Client: The target is Peptidase C39-like domain-containing protein, from Erysipelotrichales.

Target sequence: MARVLNSYLFPGTSIPSADEPGYHVQTLSPDDHTQDASDTFSRRCVQNIDDGYPVFAAVDLNALYPALAHANHMVIVIGYEKNKDQITSYYIIDPYPPVQDEVHRGLKQFTAQELVRAILVNEEPAYIW

Starting antibody Fv, numbered sequentially along each chain: VH: EVQLQQSGAELVKPGASVKLSCTASGFTFKDSIMHWVKQRPEKGLEWIGRINPKNGKIKYDPKFQDKATITADTSSNTAYLQLSSLTSEDTAVYYCAGFKHFSLDYWGQGTTLTVSS VL: DIQMTQSPASLSASVGETVTITCRASGNIIELLAWYQQKQGKSPQLLVYNTDNLADGVPSRFSGSGSGTQYSLKINSLQPEDFGSYYCQHGYDPPYTFGGGTKLEIK

Modelled complex:
Amino acid sequence: MARVLNSYLFPGTSIPSADEPGYHVQTLSPDDHTQDASDTFSRRCVQNIDDGYPVFAAVDLNALYPALAHANHMVIVIGYEKNKDQITSYYIIDPYPPVQDEVHRGLKQFTAQELVRAILVNEEPAYIW
Amino acid sequence: EVQLQQSGAELVKPGASVKLSCTASGFTFKDSIMHWVKQRPEKGLEWIGRINPKNGKIKYDPKFQDKATITADTSSNTAYLQLSSLTSEDTAVYYCAGFKHFSLDYWGQGTTLTVSS
Amino acid sequence: DIQMTQSPASLSASVGETVTITCRASGNIIELLAWYQQKQGKSPQLLVYNTDNLADGVPSRFSGSGSGTQYSLKINSLQPEDFGSYYCQHGYDPPYTFGGGTKLEIK
């Protein structure tokens, strides 16, 4: 996905380094420091959202919606709330119709811990930023 | 089927060193994170440390930082735990285990180490 | 470093009873918690990972729950093969510490 997005937004760029413009893929591993991974995700969400770009997160569907089966799922992080310098919750768009309602459609709010855990426990943990 | 086969029981004298081994089969060794756990009857399970064989990253519990050395050999699918300056406090069963799902999903059979004069 | 406080340290129960073992973490582990069973003379075996996911082959009478710093393992309708020791462990960040264990004995 990052290569496709970058080809539209930044012609001639596929996967940039972390300090270059364009969309990046971050994969996660159980041997990563969980706190560092959470802090990095938070910082990248603030950076992208404040610059007018979303973050795309691969999550375990069951981790966000316990009544549903485990599945590799994609949500779009479009906003956040923070207290002092720590994100307390994220706003996401979930394009999956069965979890939408008529009032908020695909807009959902999850605590920072809920979303980060949902990424980490997914079968292929990753996000695009 | 995942299997972790550990080396046999060891009887060693205080002050010596010992190197315990754990050989993996039934999964790709490079893709697993290998942990070591100590068990004394009165102390339960104690996490020693881990190694990621793919990138060589190692982490230890600070309690074991100066006691244990963890290594891996990807050509033989084997992880090692070396214990130095042995004392009676090192008498225990030592387990290797494979880390998956933020948990120890696969365990070796354990190696009994006895440190005695 | 996160410390795990497990209770009770020992527990006597009869076949057919329901028991609950608890673990408290000294910091939020975002439900990255495992439960192990160890029968005497054997290696530990994974029962539950990520708080509430049963490992393969584990009977449905086992269930895990919890969030934040508080976690539980529930065993419904105890069977003779369930007696032994139980440990929790967090998978958040190193050191990946264990709870002190619970010895479950037949009454």

Consultant: All the structures and binding outcomes here are computed predictions, not measurements.

Client: The first trial is E to V at light-chain position 31. What happens?

Consultant: Light-chain E31 lies against target R117 and forms a salt bridge with it. The substitution is predicted to diminish binding sharply. No reliable bound arrangement emerges, probably because valine cannot pair with the arginine's charge. The starting design remains the current lead.

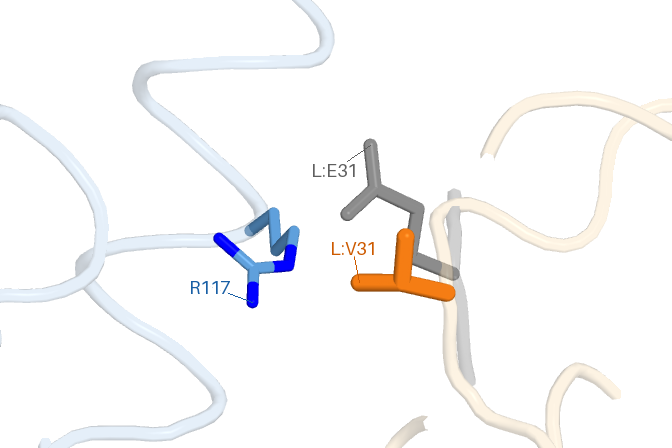
E to V at light-chain position 31 beside target R117, with the old side chain gray, the new one orange and target residues blue. Here and below, any dashes link polar atoms that lie close in one sampled model; the text counts only contacts that most of the models share.

Client: What about I to N at light-chain position 30, with L to G at 32?

Consultant: I30 rests on target Q113 and R117, with a backbone hydrogen bond to R117, while L32 grazes target T34 and V121. The pair is strongly disfavored by the calculation, leaving the antibody's placement uncertain. Lost nonpolar bulk may be responsible, though neither substitution can be singled out.

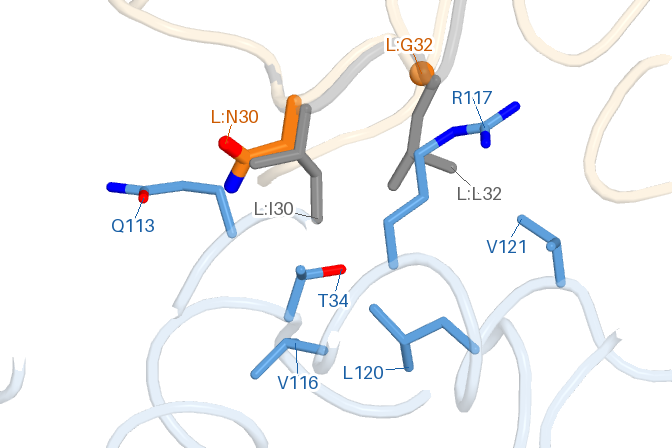
I to N at light-chain position 30 and L to G at 32, overlaid on the earlier pose near target T34, Q113, R117 and V121.

Client: And E to S at light-chain position 31, with D to L at 93?

Consultant: E31 pairs with target R117; D93 contacts target H33 and T34 and hydrogen-bonds to the backbone of T34 and Q35. This variant is predicted to bind far more weakly, with no dependable complex. Removing both acidic groups plausibly costs polar anchoring.

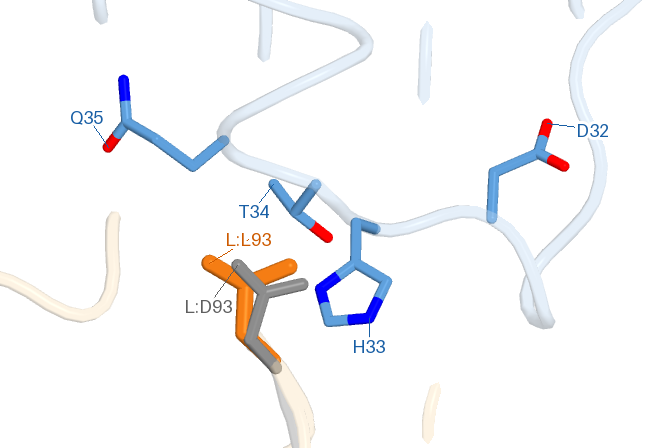
D to L at light-chain position 93, overlaid on the earlier pose near target H33, T34 and Q35.

Client: How does I to W at light-chain position 30 fare?

Consultant: The isoleucine sits against target Q113 and R117. Tryptophan is predicted to boost binding, and this becomes the current lead. It keeps those contacts and the backbone bond, and reaches target T34, S38, V116 and L120. Its broad ring likely covers this helical surface better. Light-chain P94 also meets target H33.

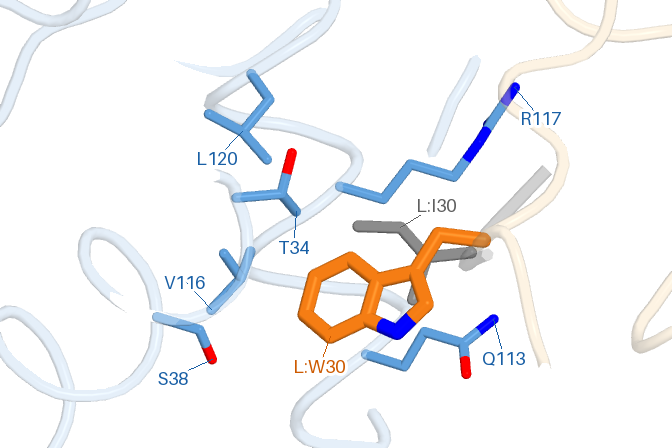
I to W at light-chain position 30, among target T34, S38, Q113, V116, R117 and L120.

Client: What does I to L at heavy-chain position 33 do?

Consultant: I33 touches target P30 and D31. Predicted binding is essentially unchanged, so the current lead stands. Leucine, similarly sized and nonpolar, touches the same residues, while heavy-chain R50 gains a salt bridge to target D31.

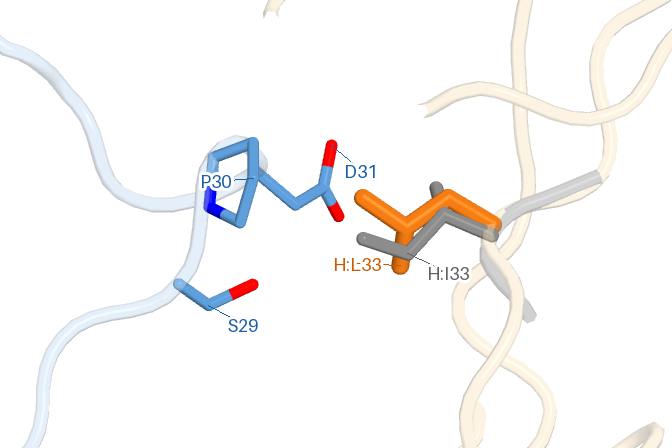
I to L at heavy-chain position 33, near target S29, P30 and D31.

Client: And N to V at heavy-chain position 55?

Consultant: N55 only brushes target D31. The calculation has no real preference, and asparagine stays. Valine makes no lasting contact, suggesting a peripheral position, although the salt bridge from heavy-chain R50 to target D31 appears again.

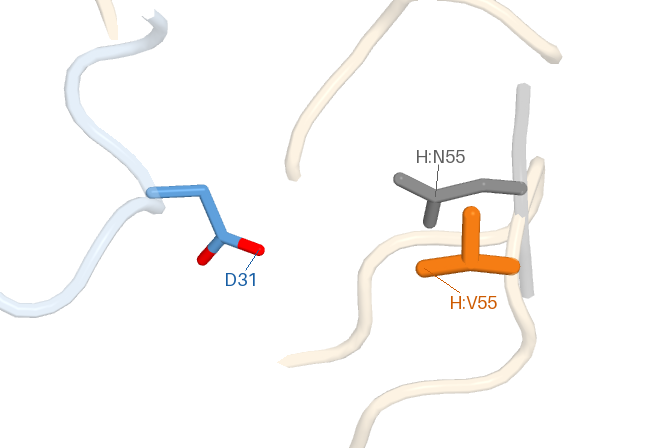
N to V at heavy-chain position 55, near target D31.

Client: What about F to V at heavy-chain position 99?

Consultant: F99 leans on target P30. Valine is expected to reduce affinity greatly and is not kept. The complex is too uncertain to assign contacts. Aromatic rings sit well against proline, and valine is probably too short to substitute.

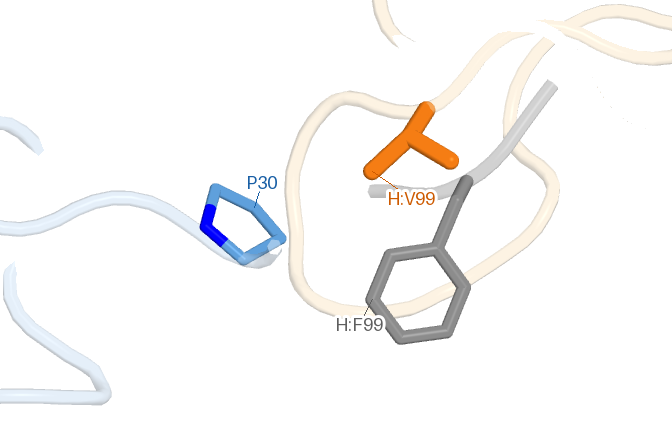
F to V at heavy-chain position 99, beside target P30.

Client: Next is F to H at heavy-chain position 102, with L to F at light-chain position 32.

Consultant: F102 contacts target P30, L120 and V121, whereas L32 merely skims target T34, R117 and V121. The variant is predicted to bind more tightly and becomes the current lead. H102 retains P30 and hydrogen-bonds to the L120 backbone, while F32 settles against R117, L120 and V121. The new phenyl ring may take over the nonpolar patch as histidine adds a polar link, but their contributions cannot be separated.

Elsewhere, heavy-chain R50 trades its bond to the target D31 backbone for a salt bridge, and light-chain D93 gains hydrogen bonds to target H33 and T34. Light-chain W30 loses target L120, and light-chain N50 loses its backbone bond to target R117.

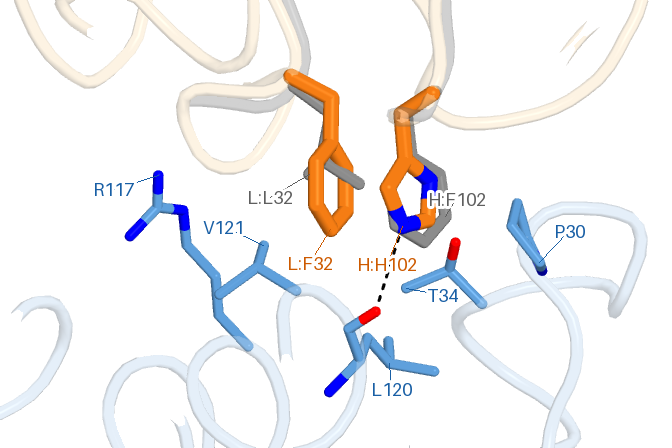
F to H at heavy-chain position 102 and L to F at light-chain position 32, with target P30, T34, R117, L120 and V121.

Client: What comes of I to Q at heavy-chain position 33?

Consultant: In the current lead, I33 rests against target D31. Glutamine is predicted to diminish binding, so it is dropped. It hydrogen-bonds to the target P30 backbone, but heavy-chain R50 loses its packing against D31. The new bond may not repay the lost packing and the cost of shielding an amide from water.

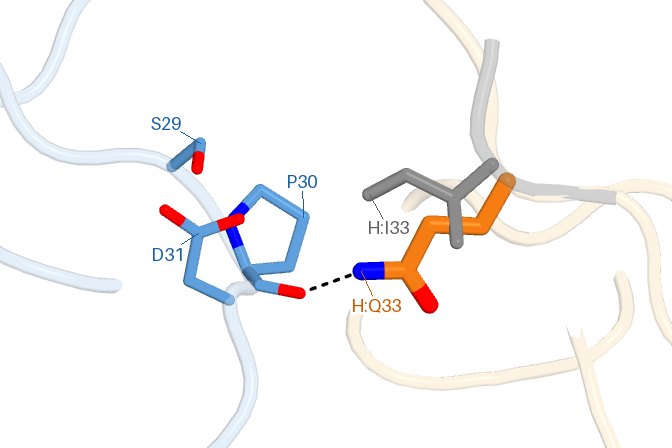
I to Q at heavy-chain position 33, near target S29, P30 and D31.

Client: And Y to W at light-chain position 92?

Consultant: Y92 lies against target T34 and hydrogen-bonds to it through its own backbone. Tryptophan is heavily disfavored by the calculation and is set aside. No trustworthy placement results; perhaps the larger ring does not fit.

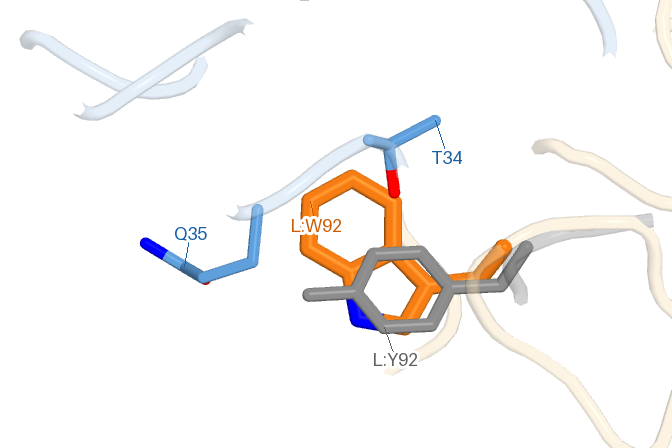
Y to W at light-chain position 92, beside target T34 and Q35.

Client: What about R to N at heavy-chain position 50, with Y to S at light-chain position 92?

Consultant: R50 touches target D31 and forms a salt bridge with it, while Y92 sits on target T34. Expected affinity is about the same, leaving the current lead in place. S92 keeps the backbone bond, so the ring may be dispensable. Heavy-chain N50 hydrogen-bonds to D31, and heavy-chain K59 gains packing, a hydrogen bond and a salt bridge there, possibly compensating for the arginine. Meanwhile, heavy-chain N52 loses its bond to D31, and light-chain W30 and D93 lose some contact with target R117 and T34, respectively.

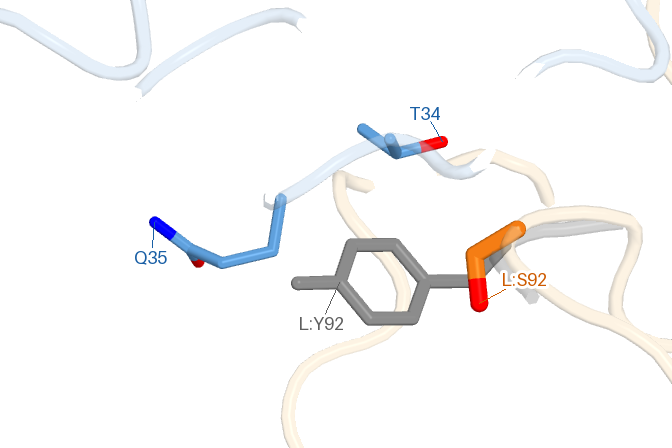
Y to S at light-chain position 92, beside target T34 and Q35.

Client: How about F to K at light-chain position 32, with Y to R at 92?

Consultant: F32 covers target R117, L120 and V121, and Y92 contacts target T34. This variant is predicted to bind much more weakly and is discarded. Its bound geometry is unresolved. Lysine may be unwelcome beside R117 and a nonpolar patch, or the long arginine may fit poorly; this trial cannot say which.

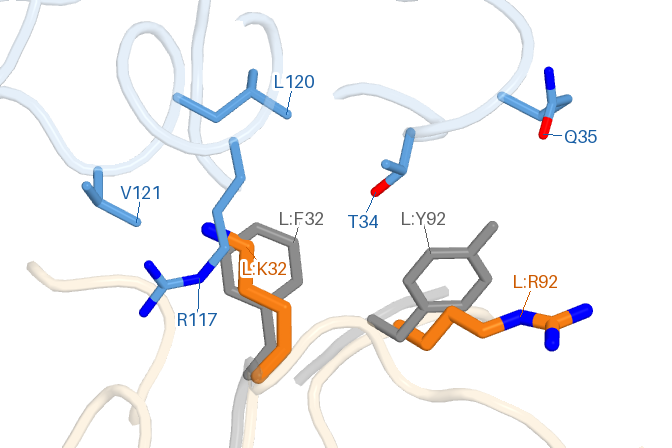
F to K at light-chain position 32 and Y to R at 92, overlaid on the earlier pose near target T34, Q35, R117, L120 and V121.

Client: What does P to K at light-chain position 94 do?

Consultant: P94 has no persistent target contact in the current lead. Lysine is expected to enhance affinity and is carried forward. It forms a salt bridge with target D31 and hydrogen-bonds to its backbone, so charge pairing is the likely benefit. Heavy-chain H101 also bonds to target E123, and light-chain N50 regains its bond to target R117, though light-chain D93 loses its bond to target H33.

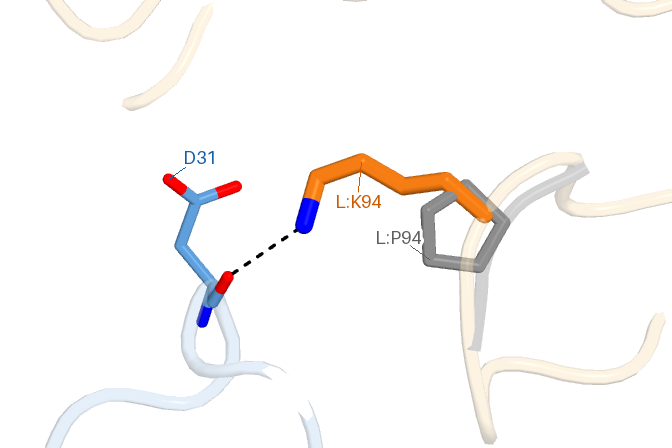
P to K at light-chain position 94, near target D31.

Client: And R to L at heavy-chain position 50, with D to E at light-chain position 93?

Consultant: R50 pairs with target D31; D93 touches target H33 and hydrogen-bonds to T34. The combination is disfavored by the calculation, so the current lead holds. E93 bonds to target H33 and the backbone of T34 and Q35, but L50 hardly reaches D31. Although heavy-chain F99 now touches D31, light-chain K94 loses its salt bridge there, and light-chain N50 its bond to target R117. Poorer charge pairing may explain the result, but neither substitution is tested alone.

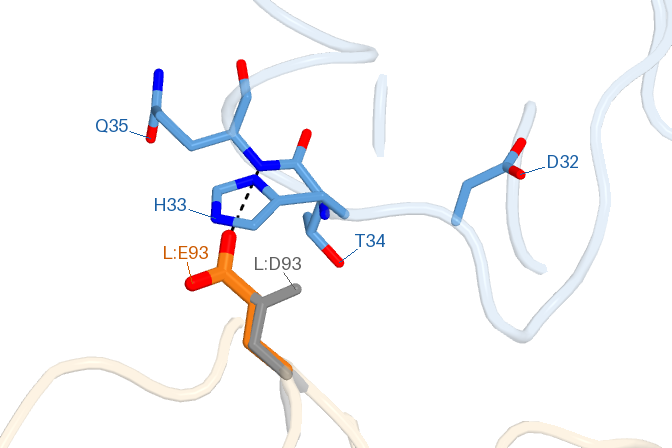
D to E at light-chain position 93, near target D32, H33, T34 and Q35.

Client: What happens with N to R at light-chain position 50?

Consultant: The N50 backbone hydrogen-bonds to target R117. Binding is predicted to stay roughly level, and arginine is not adopted. It contacts target V121 and bonds to its backbone, but heavy-chain H101 loses its bond to target E123, perhaps cancelling the gain.

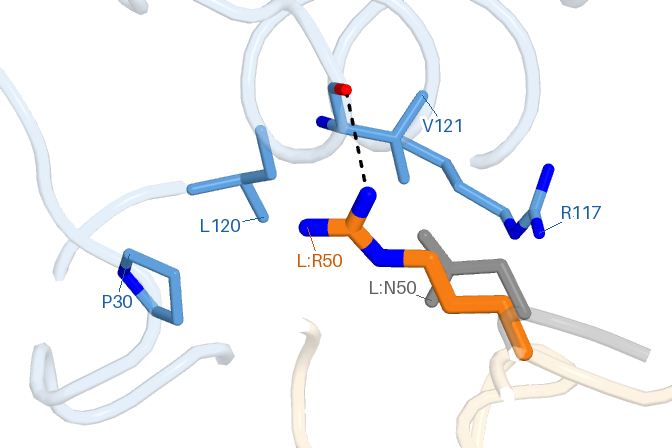
N to R at light-chain position 50, with target P30, R117, L120 and V121.

Client: And I to Y at heavy-chain position 33?

Consultant: I33 still rests on target D31. The calculation rates both about equally, so isoleucine stays. Tyrosine preserves that packing, which seems to be what this position needs. Light-chain Y96 gains a hydrogen bond to D31 as heavy-chain N52 loses its own.

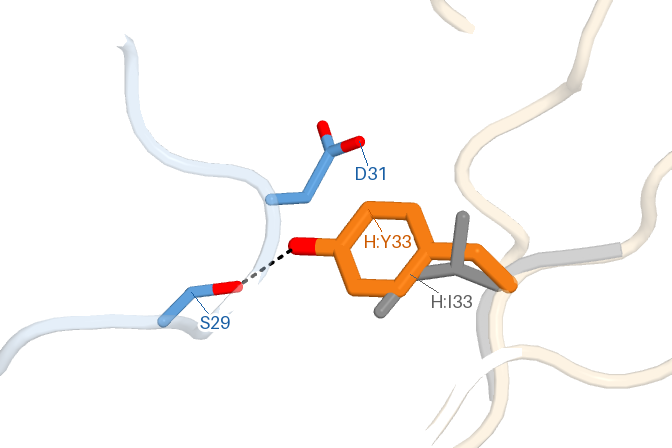
I to Y at heavy-chain position 33, near target S29 and D31.

Client: Which design is best overall?

Consultant: The current lead, which is predicted to bind far more tightly than the start, with a confidently modelled interface. It carries F to H at heavy-chain position 102 and, on the light chain, I to W at 30, L to F at 32 and P to K at 94.

Its sequence: VH: EVQLQQSGAELVKPGASVKLSCTASGFTFKDSIMHWVKQRPEKGLEWIGRINPKNGKIKYDPKFQDKATITADTSSNTAYLQLSSLTSEDTAVYYCAGFKHHSLDYWGQGTTLTVSS VL: DIQMTQSPASLSASVGETVTITCRASGNIWEFLAWYQQKQGKSPQLLVYNTDNLADGVPSRFSGSGSGTQYSLKINSLQPEDFGSYYCQHGYDKPYTFGGGTKLEIK

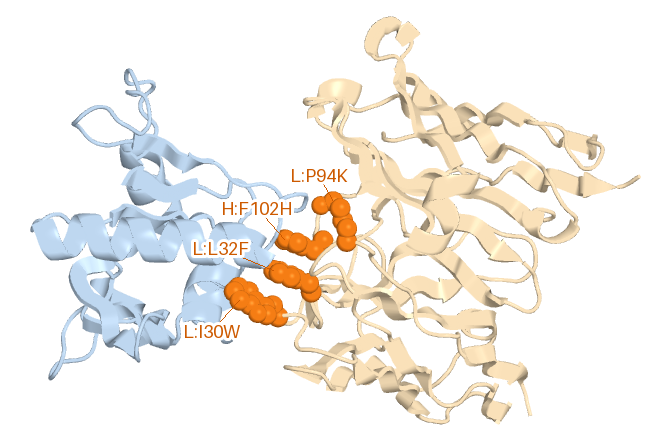
The whole final complex, with the target pale blue, the binder pale orange and side chains that differ from the start as orange spheres.

Client: So what does this target want from a binder?

Consultant: The predictions favor aromatic side chains at light-chain positions 30 and 32 against the target helix spanning Q113 to V121, with acidic light-chain E31 facing target R117. Around target D31, they favor positive charge, supplied by heavy-chain R50 and light-chain K94, and nonpolar or aromatic packing from heavy-chain position 33. Target P30 suits rings, at heavy-chain positions 99 and 102, while target T34 takes hydrogen bonds from light-chain D93 and the light-chain Y92 backbone.

They disfavor neutralizing light-chain E31, shrinking heavy-chain F99 to valine, and placing glutamine at heavy-chain position 33 or tryptophan at light-chain position 92. Glycine or lysine at light-chain position 32 and lost salt bridges to target D31 also look unfavorable, though that evidence comes only from paired substitutions.